# Fitting a nanobody to the strands of a Pseudomonas DUF4354 protein

The surface covered by this nanobody was a patch of beta strands and an adjoining loop on a DUF4354 family protein from Pseudomonas, where hydrophobic side chains lay among charged ones. Every structure and every effect on binding that we will follow was computed, not measured.

The target sequence: MKNAMALTLAGLLAAPSLGFAAAPDAVMVFARQGDKGSVSVGDKHFRTQAFKVRLVNAAKSEISLKNSCLVAQSAAGQSFRLDTVDEELTADTLKPGASVEGDAIFASEDDAVYGASLVRLSDRCK

The starting nanobody: QVQLQESGGGLVQAGGSLRLSCAASGFTARPRATGWYRQAPGKEREFVAAIFWDGSPNYADSVKGRFTISRDNAKNTVYLQMNSLKPEDTAVYYCAAITLRAGGHTEYWGQGTQVTVSS

Co-folded model of the target and the binder:
Amino acid sequence: MKNAMALTLAGLLAAPSLGFAAAPDAVMVFARQGDKGSVSVGDKHFRTQAFKVRLVNAAKSEISLKNSCLVAQSAAGQSFRLDTVDEELTADTLKPGASVEGDAIFASEDDAVYGASLVRLSDRCK
Amino acid sequence: QVQLQESGGGLVQAGGSLRLSCAASGFTARPRATGWYRQAPGKEREFVAAIFWDGSPNYADSVKGRFTISRDNAKNTVYLQMNSLKPEDTAVYYCAAITLRAGGHTEYWGQGTQVTVSS
Repeated sequence: MKNAMALTLAGLLAAPSLGFAAAPDAVMVFARQGDKGSVSVGDKHFRTQAFKVRLVNAAKSEISLKNSCLVAQSAAGQSFRLDTVDEELTADTLKPGASVEGDAIFASEDDAVYGASLVRLSDRCK
Repeated sequence: QVQLQESGGGLVQAGGSLRLSCAASGFTARPRATGWYRQAPGKEREFVAAIFWDGSPNYADSVKGRFTISRDNAKNTVYLQMNSLKPEDTAVYYCAAITLRAGGHTEYWGQGTQVTVSS
């Protein structure tokens, strides 16, 4: 039965305790560090950390990714917004059990991005 | 295909002004930086100015206070206003843009425009 029992199971799996977490709780994010890089323009420097990212919809319903974005984070808690990403990772939705994968590039002007060790989905994509 | 097209070069007297334009097309990702380099005969290409995606400018010491870089996002065009020109500003001026990618960056270059400052 797809109603309360399926929604209850999905709700138990996806429901945030504080009410501000969004659909990203149902999407599994697998990420591993890829290449790092740097480039200078004048006296400004950009450091880059790539991740190989796979997103998997582990839920039994289709999930919208339109209001979600990838964020990299260091063990120290610093977050880095996505600089650029492979087209495969720009999907608007994921069907149940579907996955997409590609490279995601994060950057900082200092070397802090080299400490990024995990990638997550966020609903705060401003 | 990404293209950068410079215009506005020419011959000008010392103390004069020129405005260079760099029209960009074909980018699928917003450049991290767009700017200007120059190369005088017998010299290596050198940085002049850049404007970054956050709008902040950066200038070589030799042009600070005389040159101003700006951007019109609606026209995908970056401008270099060059005032108080000196004979040593004589060079081919190249527009350049940088996008980031895994493991590095990609550089895009225009064909160059000649600026000649007579004494």

Residues are numbered sequentially along each chain, without an antibody scheme. At the outset, binder Ala33, Phe47, Phe52 and Ile98 gathered around target Val41, while binder Arg32, Trp53 and Leu100 met target Asp83. Each round altered the working design, the best so far, and was compared with it.

## Round 1: W53N and I98L

W53N in CDR2 and I98L in CDR3 left predicted binding about the same. Binder Trp53 had rested against target Asp83, whereas asparagine found no steady partner. Leucine at 98 kept target Val39 but lost Val41. The missing contacts seemed to matter little, and the starting sequence remained the working design.

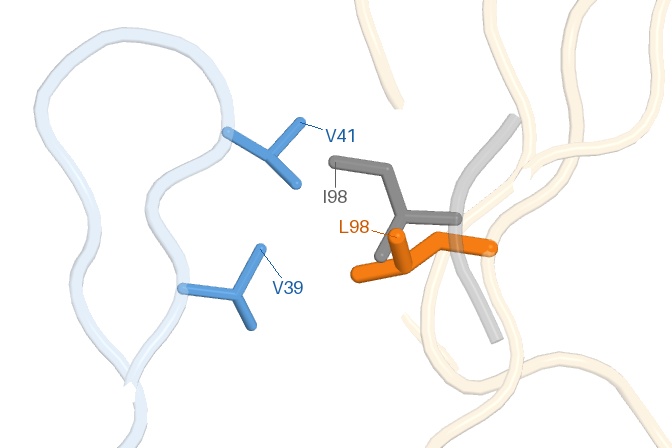
I98L is shown with the old side chain in gray, the new in orange, and target Val39 and Val41 in blue. Only one of the repeated predictions is pictured each time, with dashes for its possible hydrogen bonds; the text counts only contacts that most of the models share.

## Round 2: L100N and G103E

Together, L100N and G103E in CDR3 were predicted to destabilize the complex severely. Binder Leu100 had leaned on target Thr48 and Asp83, while Gly103 had grazed target Asp35 through Gly37. The variant could not be placed reliably, so we cannot trace the loss to either substitution.

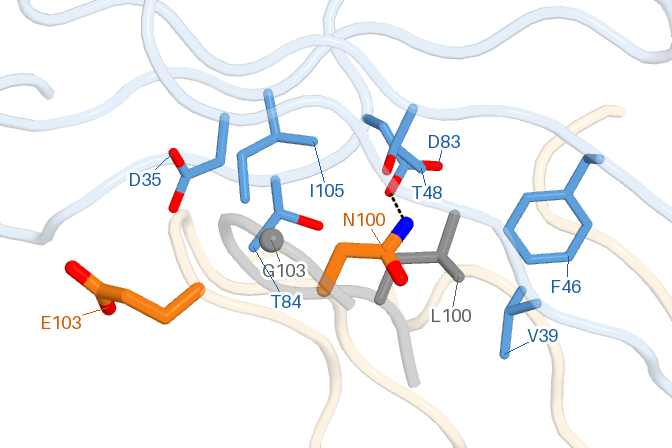
L100N and G103E appear with target Asp35, Thr48, Asp83 and Ile105.

## Round 3: R32D and G104Q

With R32D in CDR1 and G104Q in CDR3, the nanobody was far less likely to bind, by the model. Binder Arg32 had lain against target Phe46 and formed a salt bridge with Asp83; binder Gly104 had only brushed target Thr48. No dependable arrangement emerged, though repulsion between the new aspartate and target Asp83 was a plausible contributor.

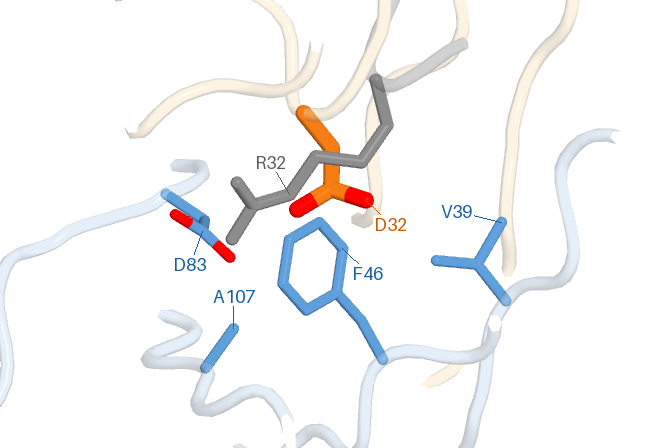
R32D is drawn with target Val39, Phe46 and Asp83.

## Round 4: S56Y and G103E

Pairing S56Y in CDR2 with G103E gave a predicted loss. Binder Ser56 had hydrogen-bonded to target Lys44, and binder Gly103 had sat at the interface's edge. The variant's position was too uncertain for contacts to explain the result, and the starting design stayed.

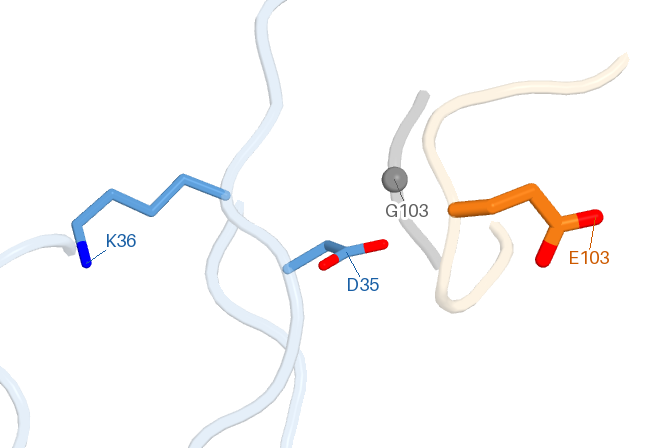
G103E is shown beside target Asp35 and Lys36.

## Round 5: R101T and G103E

The modelled interaction got stronger with R101T and G103E, and both CDR3 substitutions entered the working design. Binder Arg101 had skimmed target Thr48 and Ile105, and threonine skimmed only Ile105. Glutamate kept just the glycine's faint touch on target Asp35, while binder Trp53 came off target Asp83.

These contacts did not explain the gain. Still, G103E had now been tolerated, which suggested that its partners had caused the losses in rounds 2 and 4.

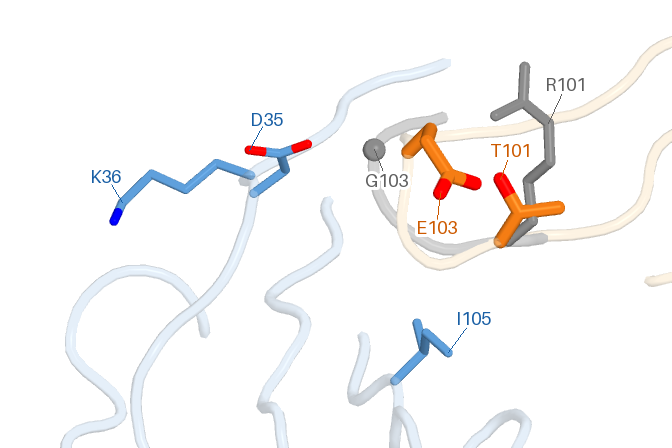
G103E and R101T appear with target Asp35, Lys36 and Ile105.

## Round 6: R32F

R32F alone was predicted to stabilize the complex, and it was carried forward. Phenylalanine gave up the arginine's salt bridge but still lay against target Asp83 and Phe46, and it also reached Val39. An aromatic ring probably suited this partly hydrophobic spot better than either charge.

Elsewhere, binder Leu100 gained target Ile105. Binder Asn58 moved its backbone hydrogen bond from target Asp43 to Val41 and settled against Lys44, which lost its bond to binder Ser56.

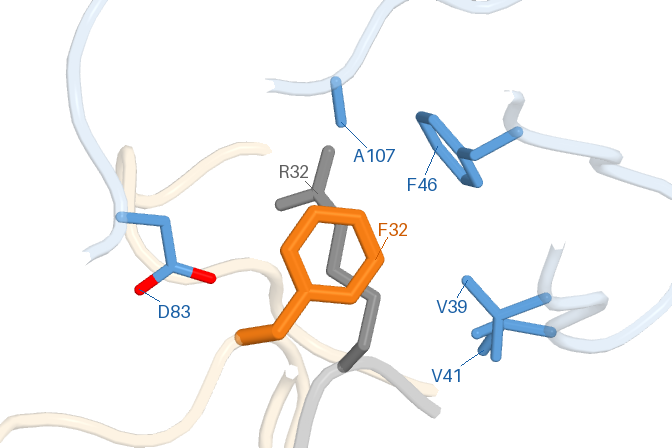
R32F is shown among target Val39, Val41, Phe46 and Asp83.

## Round 7: L100D

L100D was predicted to impair binding and was dropped. Binder Leu100 had spanned target Thr48, Asp83 and Ile105, but aspartate kept only Asp83, setting like charges together. Lost hydrophobic contact and repulsion probably outweighed the new contacts in CDR2, including a salt bridge from binder Asp54 to target Arg81.

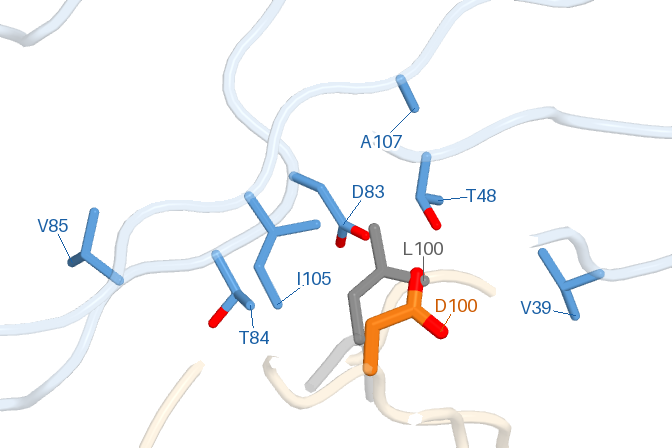
L100D is drawn with target Thr48, Asp83 and Ile105.

## Round 8: N58K and L100H

N58K in CDR2 and L100H brought a large predicted loss. Lysine exchanged the asparagine's hydrogen bonds to target Val41 and Asp43 for a salt bridge with Asp43. Histidine kept the leucine's neighbours and hydrogen-bonded to target Asp83, while binder framework residue Phe47 lost target Val41. Attractive as the new polar contacts looked, they apparently did not compensate.

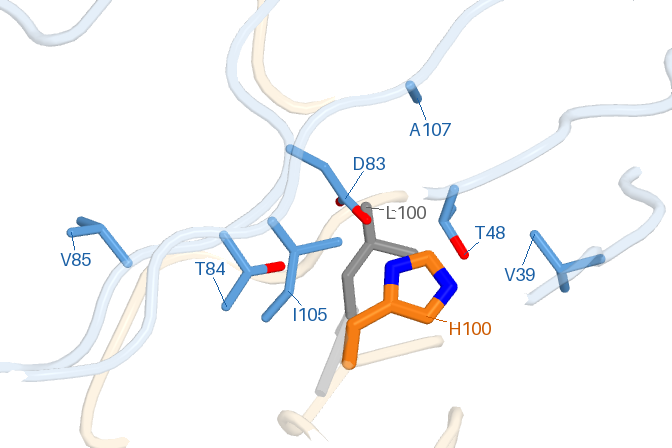
L100H appears near target Thr48, Asp83 and Ile105.

## Round 9: T101M and H105G

After T101M and H105G in CDR3, the modelled interaction got weaker. Methionine, like threonine, hardly reached target Ile105. Glycine removed the ring that had covered target Val39 and may have loosened the loop, making it the likelier cause. Binder Asn58 also lost its bond to target Val41, and binder Ala102 left target Asp103.

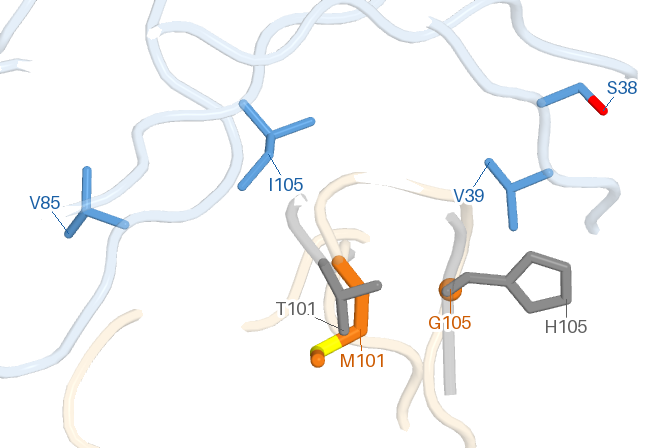
H105G and T101M are shown with target Ser38, Val39 and Ile105.

## Round 10: T28N and L100Y

T28N in CDR1 and L100Y were predicted to destabilize the complex greatly. Binder position 28 made only glancing contact with target Glu87, before and after. Tyrosine at 100 retained target Thr48 and Ile105 but traded Asp83 for Val39. The bulky ring may have fitted poorly, although this pair did not isolate it.

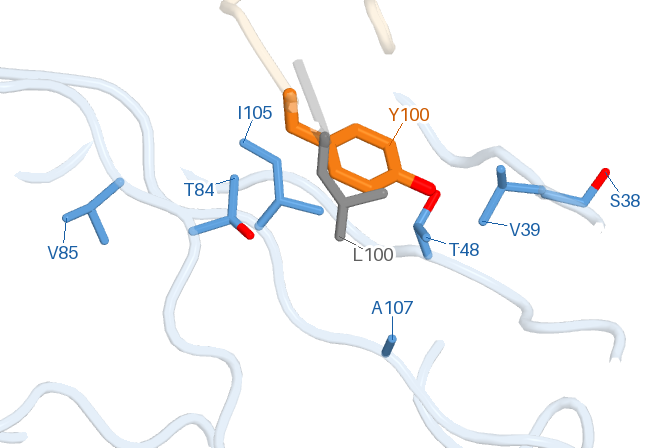
L100Y is drawn with target Val39, Thr48 and Ile105.

## Round 11: A33I and N58D

By the model, A33I in CDR1 and N58D made binding much less likely. Aspartate lost the asparagine's hydrogen bonds and put a negative charge beside target Asp43. Isoleucine, like alanine, touched target Val41, but binder Phe52 no longer did. Both repulsion and crowding could have contributed.

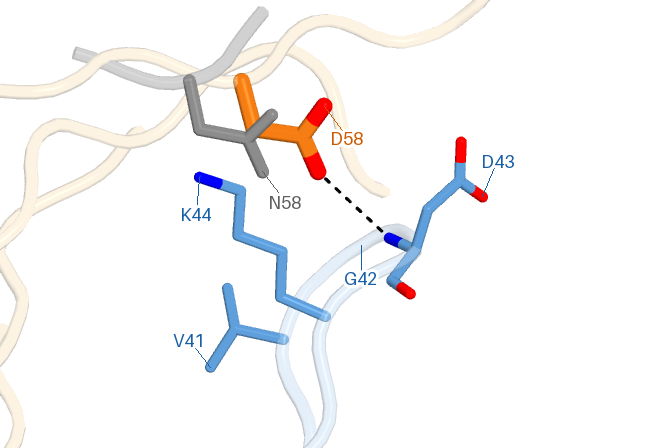
N58D appears beside target Val41, Gly42, Asp43 and Lys44.

## Round 12: R30L and L100I

R30L in CDR1 with L100I produced a predicted loss. Binder Arg30 had scarcely met target Asp83, and its replacement held no lasting contact. Isoleucine at 100 kept target Thr48 but lost Asp83 and Ile105. Since isoleucine is just as hydrophobic as leucine but branches nearer the backbone, shape probably mattered here.

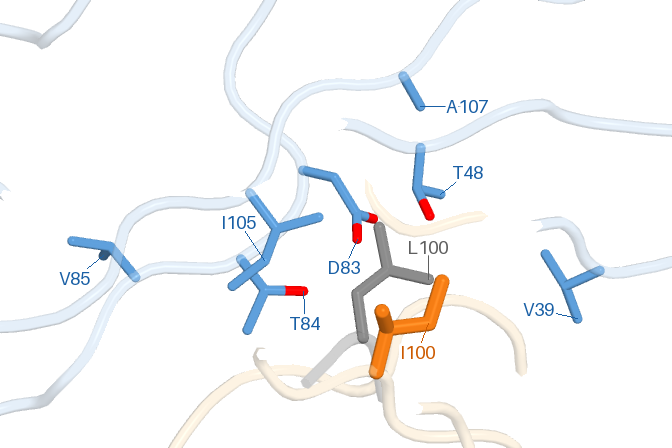
L100I is shown with target Thr48, Asp83 and Ile105.

## Round 13: W53Q and T101I

Predicted binding was essentially unchanged by W53Q and T101I, and neither was kept. In the working design, Trp53 by now lay against target Arg81 and Asp83; glutamine instead hydrogen-bonded to that aspartate's backbone. Isoleucine at 101 grazed target Ile105 as threonine had. A polar contact could apparently stand in for the large ring.

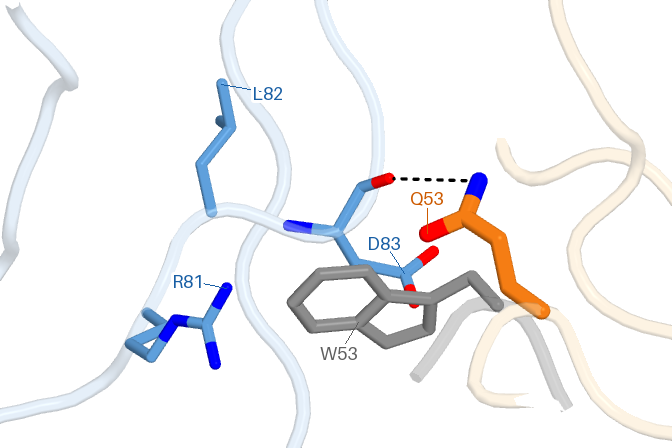
W53Q is drawn beside target Arg81, Leu82 and Asp83.

## Round 14: I98T and L100Q

The modelled interaction got far weaker with I98T and L100Q. Binder Ile98 had pressed on target Val39, and binder Leu100 on target Thr48, Asp83 and Ile105. Their polar replacements only skimmed the surface. CDR3 had probably lost its hydrophobic footing, which extra contacts from binder Phe32 and Trp53 did not make up for.

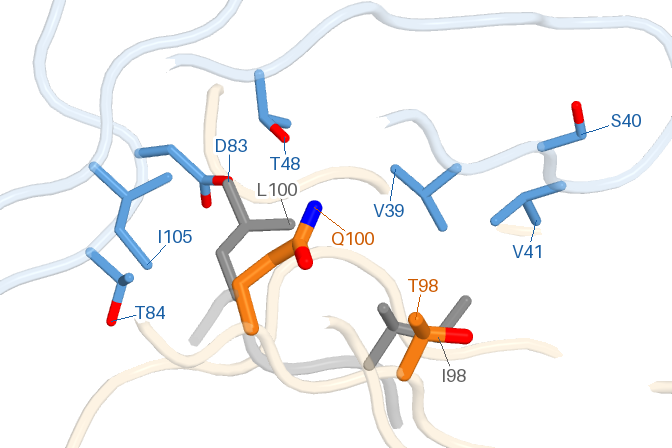
L100Q and I98T appear with target Val39, Val41, Thr48 and Ile105.

## Round 15: W53S and A102K

W53S in CDR2 and A102K in CDR3 delivered a predicted gain, and both joined the working design. Serine replaced the tryptophan's packing against target Arg81 and Asp83 with a hydrogen bond to Asp83. Lysine preserved the alanine's contact with target Asp103 and added a salt bridge. Each gave an acidic side chain a suitable partner, so either or both may have helped.

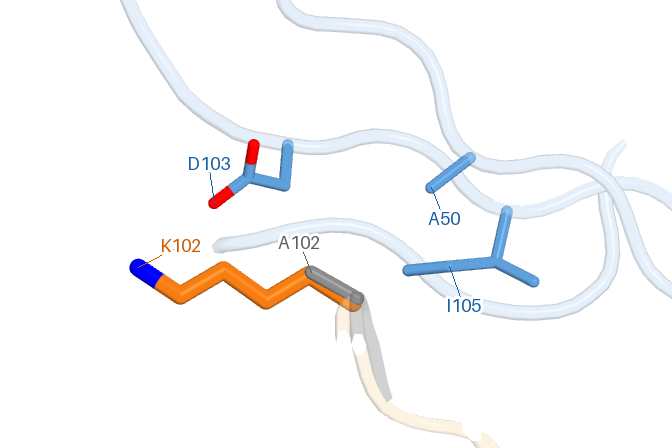
A102K is shown with target Ala50, Asp103 and Ile105.

## Round 16: D54N and H105Y

D54N in CDR2 and H105Y were predicted to impair binding. Neutral asparagine lost the salt bridge from binder Asp54 to target Arg81. Tyrosine still covered target Val39 but lacked the histidine's hydrogen bond to the backbone of target Ser38. Either missing polar contact could have accounted for the decline.

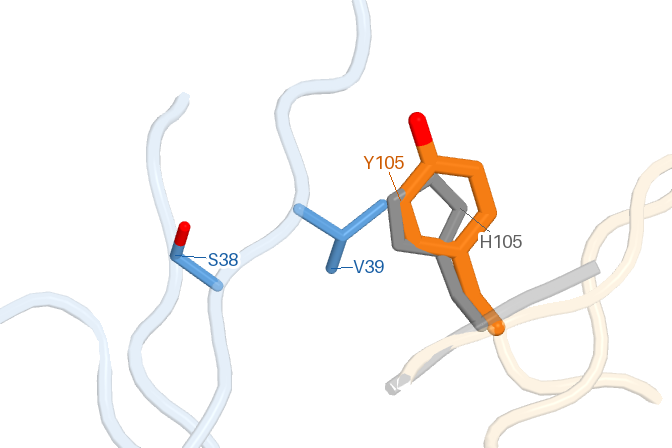
H105Y is drawn next to target Ser38 and Val39.

## Round 17: F52L and L100S

F52L in CDR2 and L100S left the nanobody far less likely to bind, by the model. Leucine at 52 kept target Val41 and Phe46 but lost Lys44. Serine at 100 hydrogen-bonded to target Asp83 and touched Thr84 and Ile105, but lost Thr48. Binder Ile98 also left target Val39, suggesting that the smaller side chains had unsettled the wider fit.

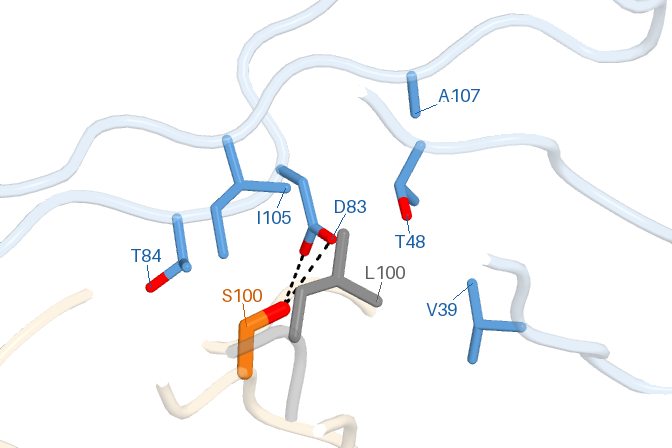
L100S appears with target Thr48, Asp83, Thr84 and Ile105.

## Round 18: A50E and D54Y

A50E and D54Y, both in CDR2, were predicted to destabilize the complex sharply, and neither was kept. Binder Ala50 had merely brushed target Val41. Glutamate pressed against it and bonded to the backbone of target Gly42, but brought its charge near Asp43. Binder Ala33 and Phe47 lost target Val41, perhaps through crowding, while tyrosine at 54 gave up the salt bridge to target Arg81.

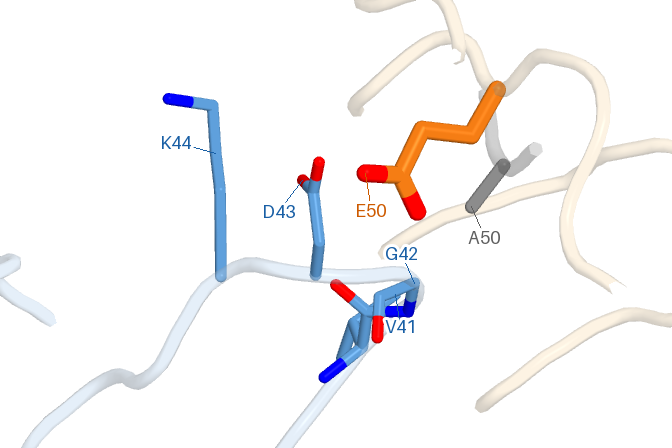
A50E is shown beside target Val41, Gly42, Asp43 and Lys44.

## The design with R32F, W53S, R101T, A102K and G103E

The best design overall came from round 15. It was predicted to bind far better than the start, and its interface was modelled with confidence.

Its sequence: QVQLQESGGGLVQAGGSLRLSCAASGFTARPFATGWYRQAPGKEREFVAAIFSDGSPNYADSVKGRFTISRDNAKNTVYLQMNSLKPEDTAVYYCAAITLTKEGHTEYWGQGTQVTVSS

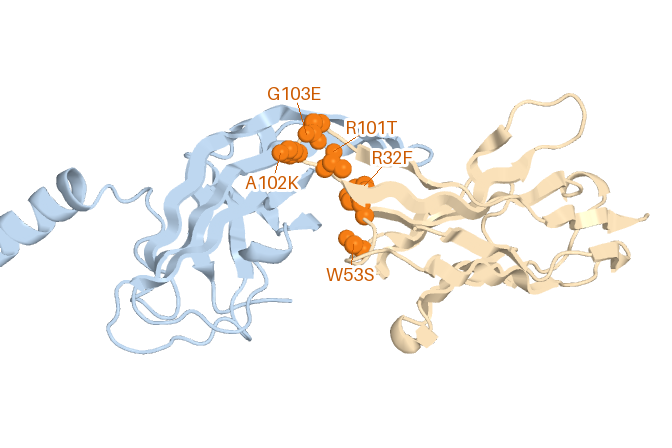
The whole final complex is shown with the target in pale blue, the binder in pale orange, and side chains that differ from the start as orange spheres.

## What this target wants from a binder

The predictions favored hydrophobic cover over target Val39, Val41, Phe46, Thr48 and Ile105. Our clearest evidence came from single substitutions: phenylalanine beat arginine at binder position 32, and leucine beat aspartate at 100. Every other replacement of Leu100 also accompanied a predicted loss. Small binder Ala33, aromatic Phe47 and Phe52, and aliphatic Ile98 completed the cover, though none was tested alone.

Around that centre, the predictions favored matched polar partners. Binder Ser53 hydrogen-bonded to target Asp83, binder Asn58 to target Val41 and Asp43, and binder His105 to target Ser38. Binder Asp54 and Lys102 formed salt bridges with target Arg81 and Asp103, respectively. These preferences rested on paired substitutions and were less certain.

The modelled results argued against acidic binder side chains near target Asp83 or Asp43, added bulk at binder positions 33 and 50, and giving up the fit of binder Leu100 for a hydrogen bond.